Shaping a minibinder against an archaeal JAB domain protein

Let us begin with a tyrosine. It sits on a loop of our target, a JAB domain-containing protein from unclassified Candidatus Bathyarchaeota, and two side chains of our starting binder, a 63-residue minibinder, rest against it.

Here is the target: MNKILIINQSVLDSILSYAKMAYPKESILILQGKTTKKSIEVNEVIIPPFATHGQGFSSFSPFMLPISFSIVGVAHSHPSGVLLPSTYDLNHVYGKFMIIVVYPFETEDNIAVFNKDGNQIQFEIADDT

And here is the starting design: SEEEMKRGLAAFLRQLVEAVMAQYRASTDPEERAQLRKQIESAAELHNESKPPGIPPIRLNFN

In silico complex, binder last:
Amino acid sequence: MNKILIINQSVLDSILSYAKMAYPKESILILQGKTTKKSIEVNEVIIPPFATHGQGFSSFSPFMLPISFSIVGVAHSHPSGVLLPSTYDLNHVYGKFMIIVVYPFETEDNIAVFNKDGNQIQFEIADDT
Amino acid sequence: SEEEMKRGLAAFLRQLVEAVMAQYRASTDPEERAQLRKQIESAAELHNESKPPGIPPIRLNFN
């Protein structure tokens, strides 16, 4: 990837908090953002509801808001603490990157970003709080 | 497990595409339709690139 990856602080906080709450289970978040010629800015998360028990179309009302961004990636937790994508992860990378987040889910030192080839790529945190 | 999580994600994305497609088809505002189309396309792309084997791809028709 030849674009600068920018992760908003609110997104980082959501990634860490959701992974901690789901621990010891693996978790996944959908990342929304805005892509320009020079950057990908990740500015929202979607928490997939896996509880679809009889919930009708109305259970997706939060997703009907005027979101002008598109899905740019996913964040996947590793409760084991291994800050590397698995072979399965590498075979199922969305787009150009994935975020791995690991136990103890406390700071940006617990995340890393990887491209489809499994190579770590750099990112910046933008203060949006 | 990781496979169960990916299957759950695929099922969610299919439901999301279906829900937003219904909104798209009900909308008559060109700007709203363009925005909804972007959301549908990105969700379908994530589904198709990340789905486990054996799950059919989402195929889109905006007509």

Every structure and outcome you will meet comes from a prediction model, and real binding may behave differently.

That tyrosine is the target's Tyr94. Nearby lies a hydrophobic surface that includes Ile28, Ile30, Ile71 and Val74, and the binder lays two helices across it. Each step mutates the working design, our best so far, and is judged against it. The mutations are always in the binder.

We start with A43S. Ala43, on the second helix, only grazes the target's Ile71. The predicted outcome for engagement of the target is a loss, and the model cannot place the variant with confidence. Perhaps a hydroxyl is unwelcome beside that hydrophobic side chain, or serine weakens the helix. We keep alanine.

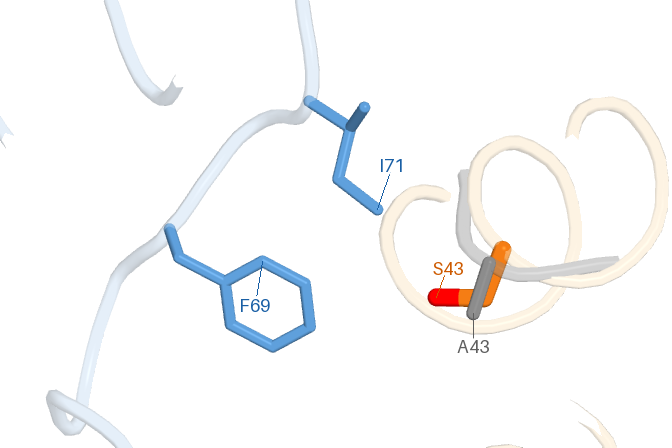
A43S near the target's Phe69 and Ile71, with the old side chain gray, the new one orange and target residues blue. These views use one predicted model apiece and draw its polar contacts as dashes; only those that persist from model to model count as bonds in the text.

Next is V20Q. Val20, on the first helix, has no steady contact with the target. According to the prediction, this variant binds better, and it becomes the working design. Gln20 has no steady contact either, although the binder's Ala11 now meets the target's Phe57. Any benefit is probably indirect, since glutamine suits a helix better than valine does.

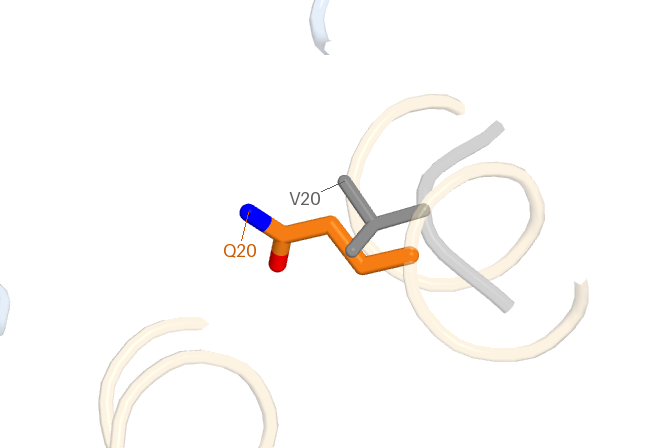
V20Q, with no target residue close enough to be drawn.

Now consider L46K. Leu46, on the second helix, lies against the target's Ile30, Ile71, Val74 and Tyr94. Per the model, binding moves sharply downward, and no reliable pose emerges. The likely reason is the cost of burying a charge among hydrophobic side chains. Leucine stays.

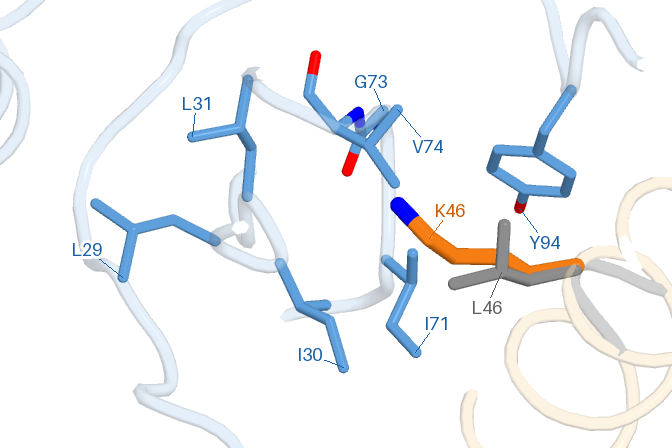
L46K laid onto the earlier pose, among target residues including Ile30, Ile71, Val74 and Tyr94.

The following step pairs F12S with Q39E. Phe12, on the first helix, nestles among the target's Ile30, Ile46, Pro48, Pro49, Phe57 and Phe60, while Gln39, on the second, hydrogen-bonds to the backbone of the target's Pro66. The predicted outcome is a large loss, with no dependable pose, and we drop the pair. Losing the ring's packing could explain it, but the two mutations are not separated here.

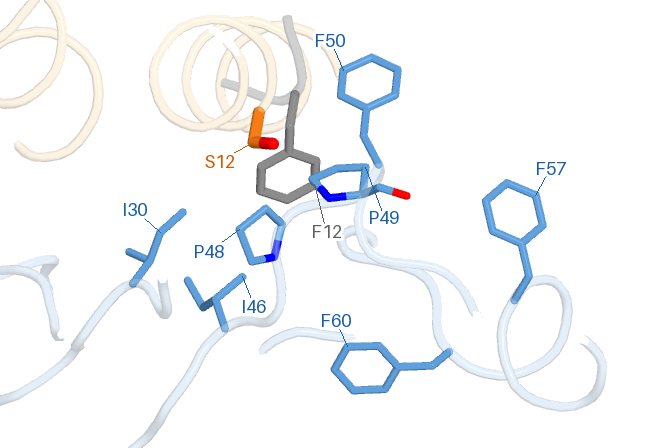
F12S, with target residues including Ile30, Pro48, Phe57 and Phe60.

What about F12I, on its own? It puts a smaller, branched hydrophobe where the ring meets that same patch. The variant is predicted to bind far worse, and its placement is uncertain. In this design, it seems, hydrophobicity alone cannot replace the ring's shape and reach. Phe12 remains.

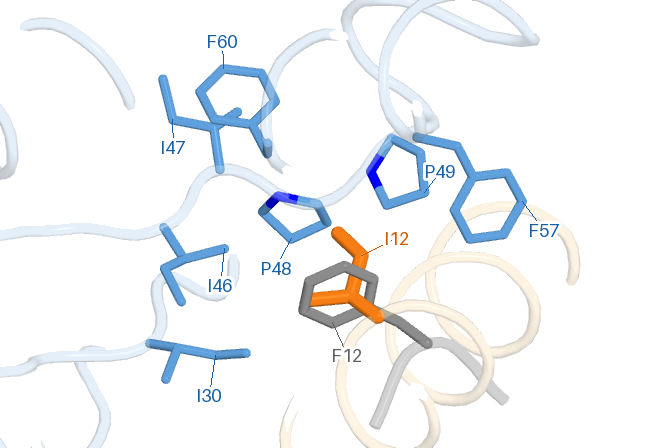
F12I, with target residues including Ile46, Pro49, Phe57 and Phe60.

We turn to A19L with E32L. Ala19, on the first helix, touches the target's Pro62, and Glu32, on the second, brushes its Ile67. Modelled binding moves downward, so neither is kept. The leucines make the same contacts as their predecessors, while the binder's Ala11 loses the target's Phe57. The added bulk appears to buy no new packing.

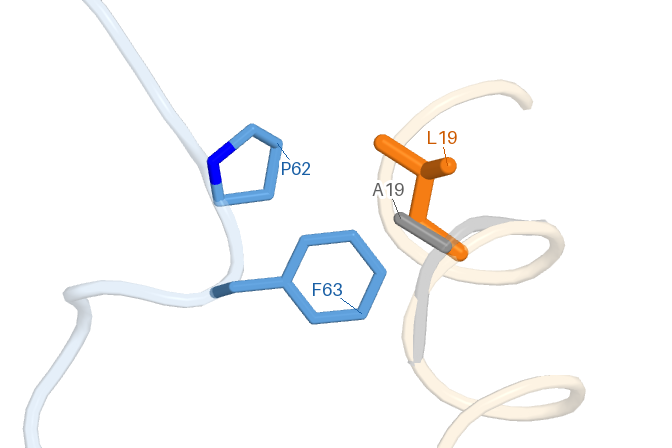
A19L beside the target's Pro62 and Phe63.

Then comes F12I with S50L. Phe12 still occupies its hydrophobic patch, and Ser50, on the second helix, just reaches the target's His92. The computed outcome is a large loss, without a trustworthy pose, and we set the pair aside. F12I did as much alone, so we learn little about Leu50.

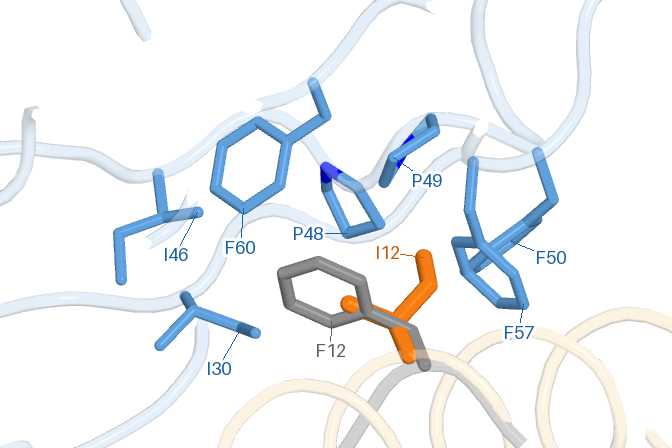
F12I laid onto the earlier pose, with target residues including Ile30, Pro48, Phe50 and Phe60.

Now take L13F with E32V. Leu13, on the first helix, lightly touches the target's Ile30 and Ile71, and Glu32 skims its Ile67. According to the prediction, the variant binds worse, and the model settles on no pose. The ring may crowd the interface, or valine may unsettle the helix. We keep neither.

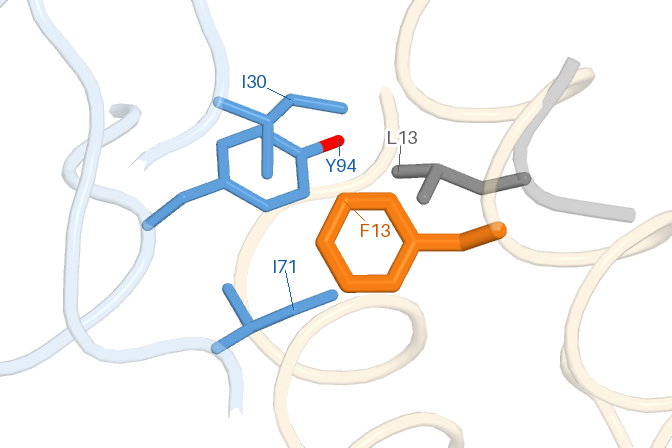
L13F near the target's Ile30, Ile71 and Tyr94.

Our next pair is K6Y and Q39E. Lys6, on the first helix, leans on the target's Tyr88, and Gln39 bonds to the backbone of its Pro66. Per the model, binding moves upward, and we carry both forward. Tyr6 packs against the target's Ile28, Tyr88 and His92 and hydrogen-bonds to Asp89. Glu39 gives up the backbone bond and only skirts the target's Ile67, Phe69 and Ser70. Elsewhere, the binder's Glu2 gains a bond to the target's Ser86. Tyrosine, offering both a ring and a hydroxyl, looks the likelier contributor, though it is not tested alone.

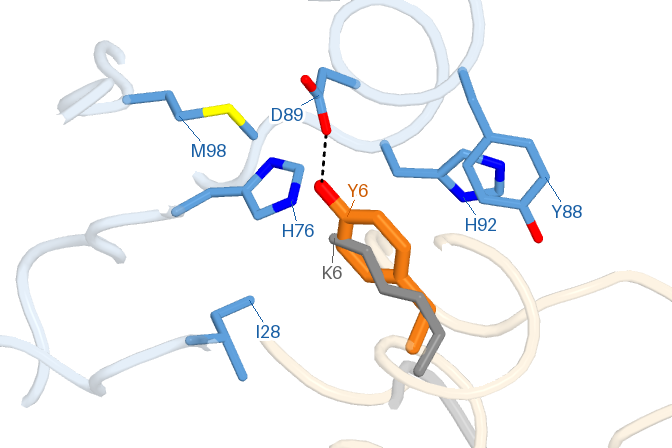
K6Y, with target residues including Ile28, Tyr88, Asp89 and His92.

We now combine F12S with S50A. Phe12 fills its patch, which here includes the target's Phe63, and the backbone of Ser50 hydrogen-bonds to the target's His92. The predicted outcome is an improvement, and this becomes the working design. The pose shifts. Ser12 touches the target's Pro48 and Pro49 and bonds to the backbone of Phe50. Ala50 keeps its backbone bond and packs against the target's His92 and Tyr94, and the binder's Tyr6 reaches Tyr94 too.

Recall that F12S was part of a large predicted loss earlier, when Glu39 was also present. What differs now is Tyr6 and Ala50, which plausibly support a pose that no longer needs the ring.

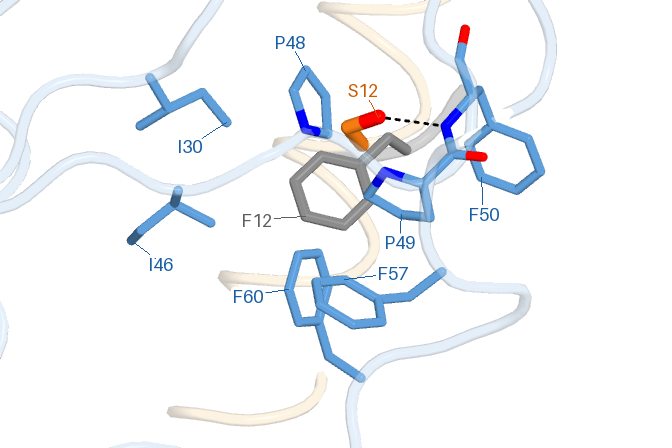
F12S, with target residues including Pro48, Pro49, Phe50 and Phe57.

Next we try Y6L with L9V. Tyr6 spans the target's Ile28, Tyr88, Asp89, His92 and Tyr94, while Leu9, a helical turn along, contacts Ile28, Ile30, Val74 and Tyr94. The variant is predicted to bind far worse, and it cannot be placed reliably. Shrinking both probably hollows out the interface, and leucine cannot hydrogen-bond to the target's Asp89. Both mutations are discarded.

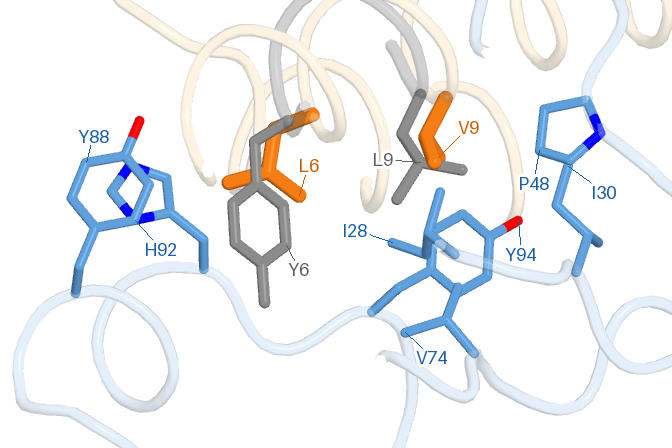
Y6L and L9V, with target residues including Ile28, Ile30, Tyr88 and Tyr94.

Consider A50M. Ala50 sits against the target's His92 and Tyr94, with its backbone bonded to His92. Modelled binding moves steeply downward, so alanine stays. Met50 hardly reaches the target's His92, and the binder's Tyr6 loses its packing with Asp89 and Tyr94. Some contacts form along the second helix, but the longer side chain seems to prevent a close approach to this loop.

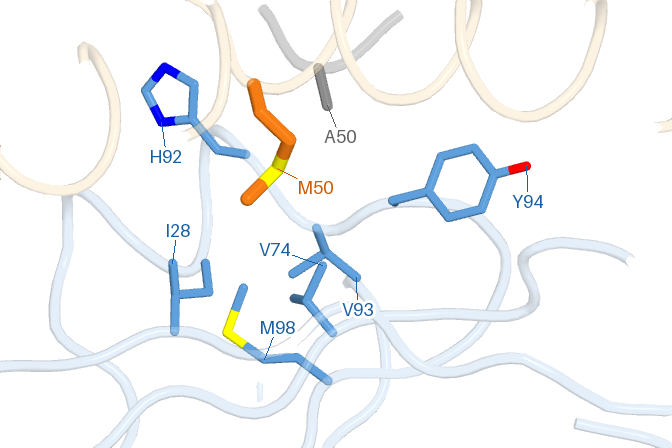
A50M, with target residues including His92, Val93, Tyr94 and Met98.

Now for E39R. In the current pose, Glu39 rests on the target's Ser68 and Phe69 and hydrogen-bonds to Ser70 and the Phe69 backbone. The predicted outcome is essentially no change, and we keep glutamate. Arg39 retains only the bond to that backbone. Since reversing the charge matters so little, charge is probably not what this spot selects for.

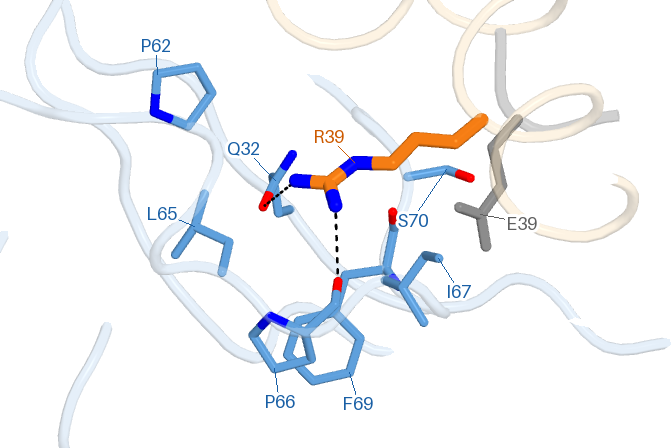
E39R, with target residues including Gln32, Phe69 and Ser70.

Then we pair Q35K with E39Y, both on the second helix. Gln35 barely meets the target's Ser68, and Glu39 holds its bonds to Phe69 and Ser70. According to the prediction, this variant binds better, and both mutations join the working design. Lys35 lies against the target's Ile67. Tyr39 packs on the target's Leu65, Ser70 and Ile71 and hydrogen-bonds to Gln32. A ring with a polar tip plausibly suits this mixed surface, though either mutation could be responsible.

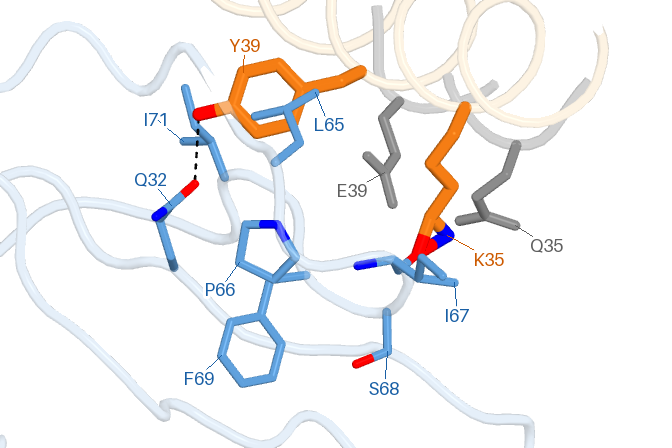
E39Y and Q35K, with target residues including Gln32, Leu65, Ile67 and Ile71.

Our next step is M5H with A50F. Met5, on the first helix, fits against the target's Glu26, Ser27, Ile28 and His76, and Ala50 against its His92 and Tyr94. Per the model, binding falls a long way, with no convincing pose, and we keep neither. Crowding at position 50 would echo the methionine result, but replacing flexible Met5 with a polar ring may also cost something.

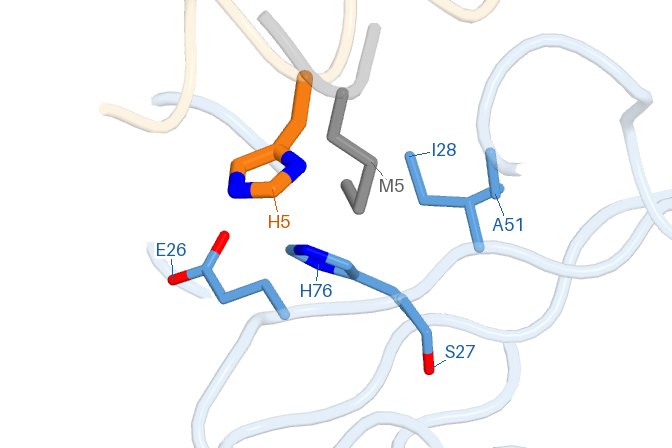
M5H among the target's Glu26, Ser27, Ile28, Ala51 and His76.

We return to A19L, this time alone. Ala19 now has no steady partner on the target. The predicted outcome is about the same as for the working design, so alanine remains. Leu19 reaches the target's Phe63, while the binder's Leu9 loses Ile28, and these changes may cancel.

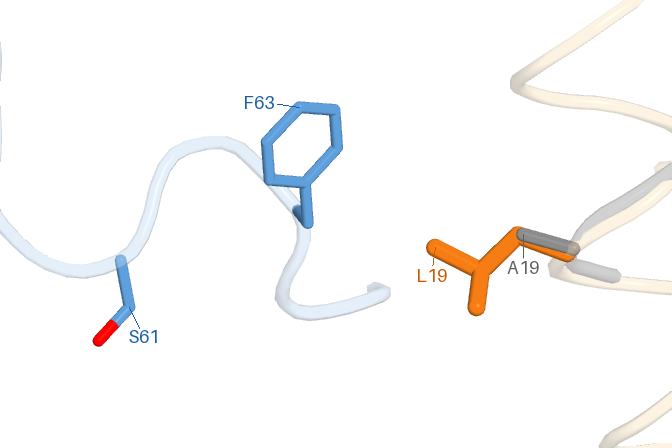
A19L near the target's Ser61 and Phe63.

Now take Q20R. Gln20 has by now come to rest against the target's Leu65. The variant is predicted to bind no differently, and we stay with glutamine. Arg20 instead hydrogen-bonds to the backbone of the target's Pro62, which suggests that either long polar side chain can serve at this edge.

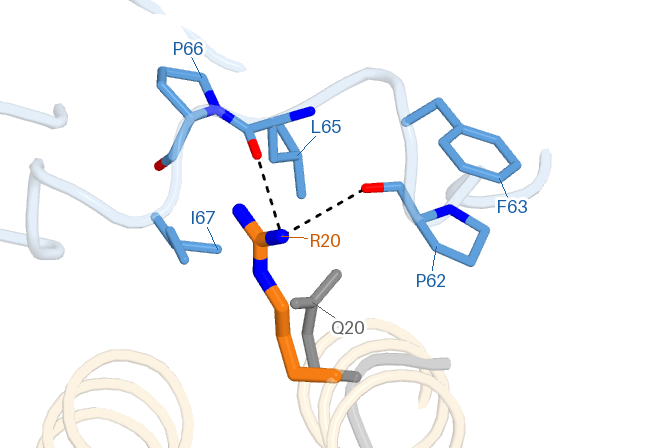
Q20R, with target residues including Pro62, Phe63 and Leu65.

We move to Y6V with S12K. Tyr6 is tucked among the target's Ile28, Tyr88, His92 and Tyr94 and bonded to Asp89, while Ser12 meets Pro48, Pro49 and the Phe50 backbone. Modelled binding moves far downward, and we drop the pair. The binder adopts a different pose, in which Val6 just brushes the target's Met21, and Lys12 forms a salt bridge with Glu44 and contacts Val45 and Ile47. Losing the tyrosine, lengthening residue 12, or both may have dislodged it.

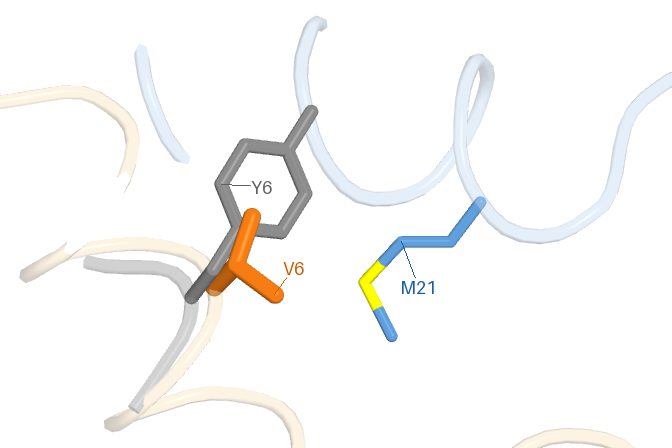
Y6V, with the old binder laid onto the new pose and the target's Met21 drawn.

Consider E2D with K35N. Glu2, at the start of the first helix, packs against the target's His76 and Tyr88, bonds to Ser86 and, through its backbone, to Glu26, and sits near the like charges of Glu26 and Asp89. Lys35 touches the target's Ile67. The predicted outcome is a large loss, so neither is adopted. Asp2 keeps Ser86, Tyr88 and the acidic neighbors but loses His76 and the Glu26 bond, while Asn35 still touches Ile67. Shorter reach may matter, but these modest changes do not explain so large a drop.

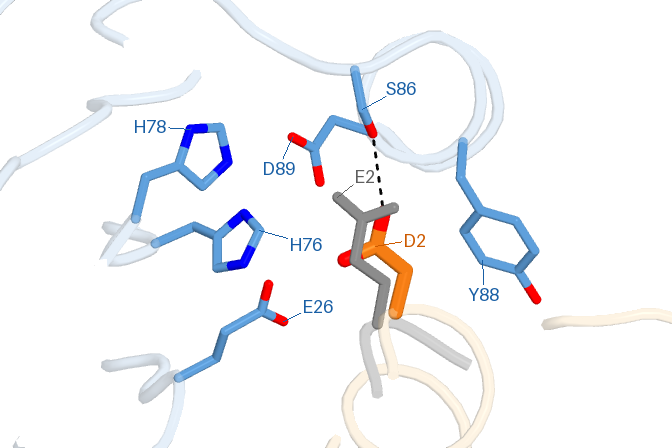
E2D among the target's Glu26, His76, His78, Ser86, Tyr88 and Asp89.

The best design overall is therefore the one reached with Q35K and E39Y. Relative to the start it carries K6Y, F12S, V20Q, Q35K, Q39Y and S50A, and it is predicted to bind far better, with a confidently modelled interface.

Here is its sequence: SEEEMYRGLAASLRQLVEAQMAQYRASTDPEERAKLRKYIESAAELHNEAKPPGIPPIRLNFN

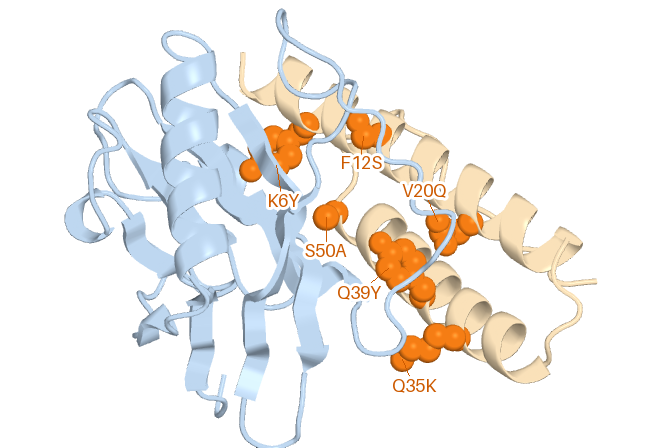
The final complex, with the target pale blue, the binder pale orange and side chains that differ from the start as orange spheres.

So what does this target want? The predictions favor a hydrophobic center, with the binder's Leu9, Leu13 and Leu46 around the target's Ile30, Ile71 and Tyr94, and Met5 beside Ile28 and His76. They favor tyrosines on the flanks, where packing and hydrogen bonding can go together: one at position 6, facing the target's Tyr88 and Asp89, and one at 39, facing Leu65 and Gln32. Each arrived with a partner mutation, so their individual shares remain uncertain. Position 50 appears to need something small, such as alanine, against the target's His92 and Tyr94. Position 12 depends on context, with phenylalanine favored in the early pose and serine once Tyr6 and Ala50 are present.

The predictions argue against a charge at 46, bulk at 50, serine at 43, and variants that shrink Tyr6 or shorten Glu2 and Lys35 together. Positions 19 and 20 look more forgiving in the final pose, where an extra or exchanged contact brings no predicted gain.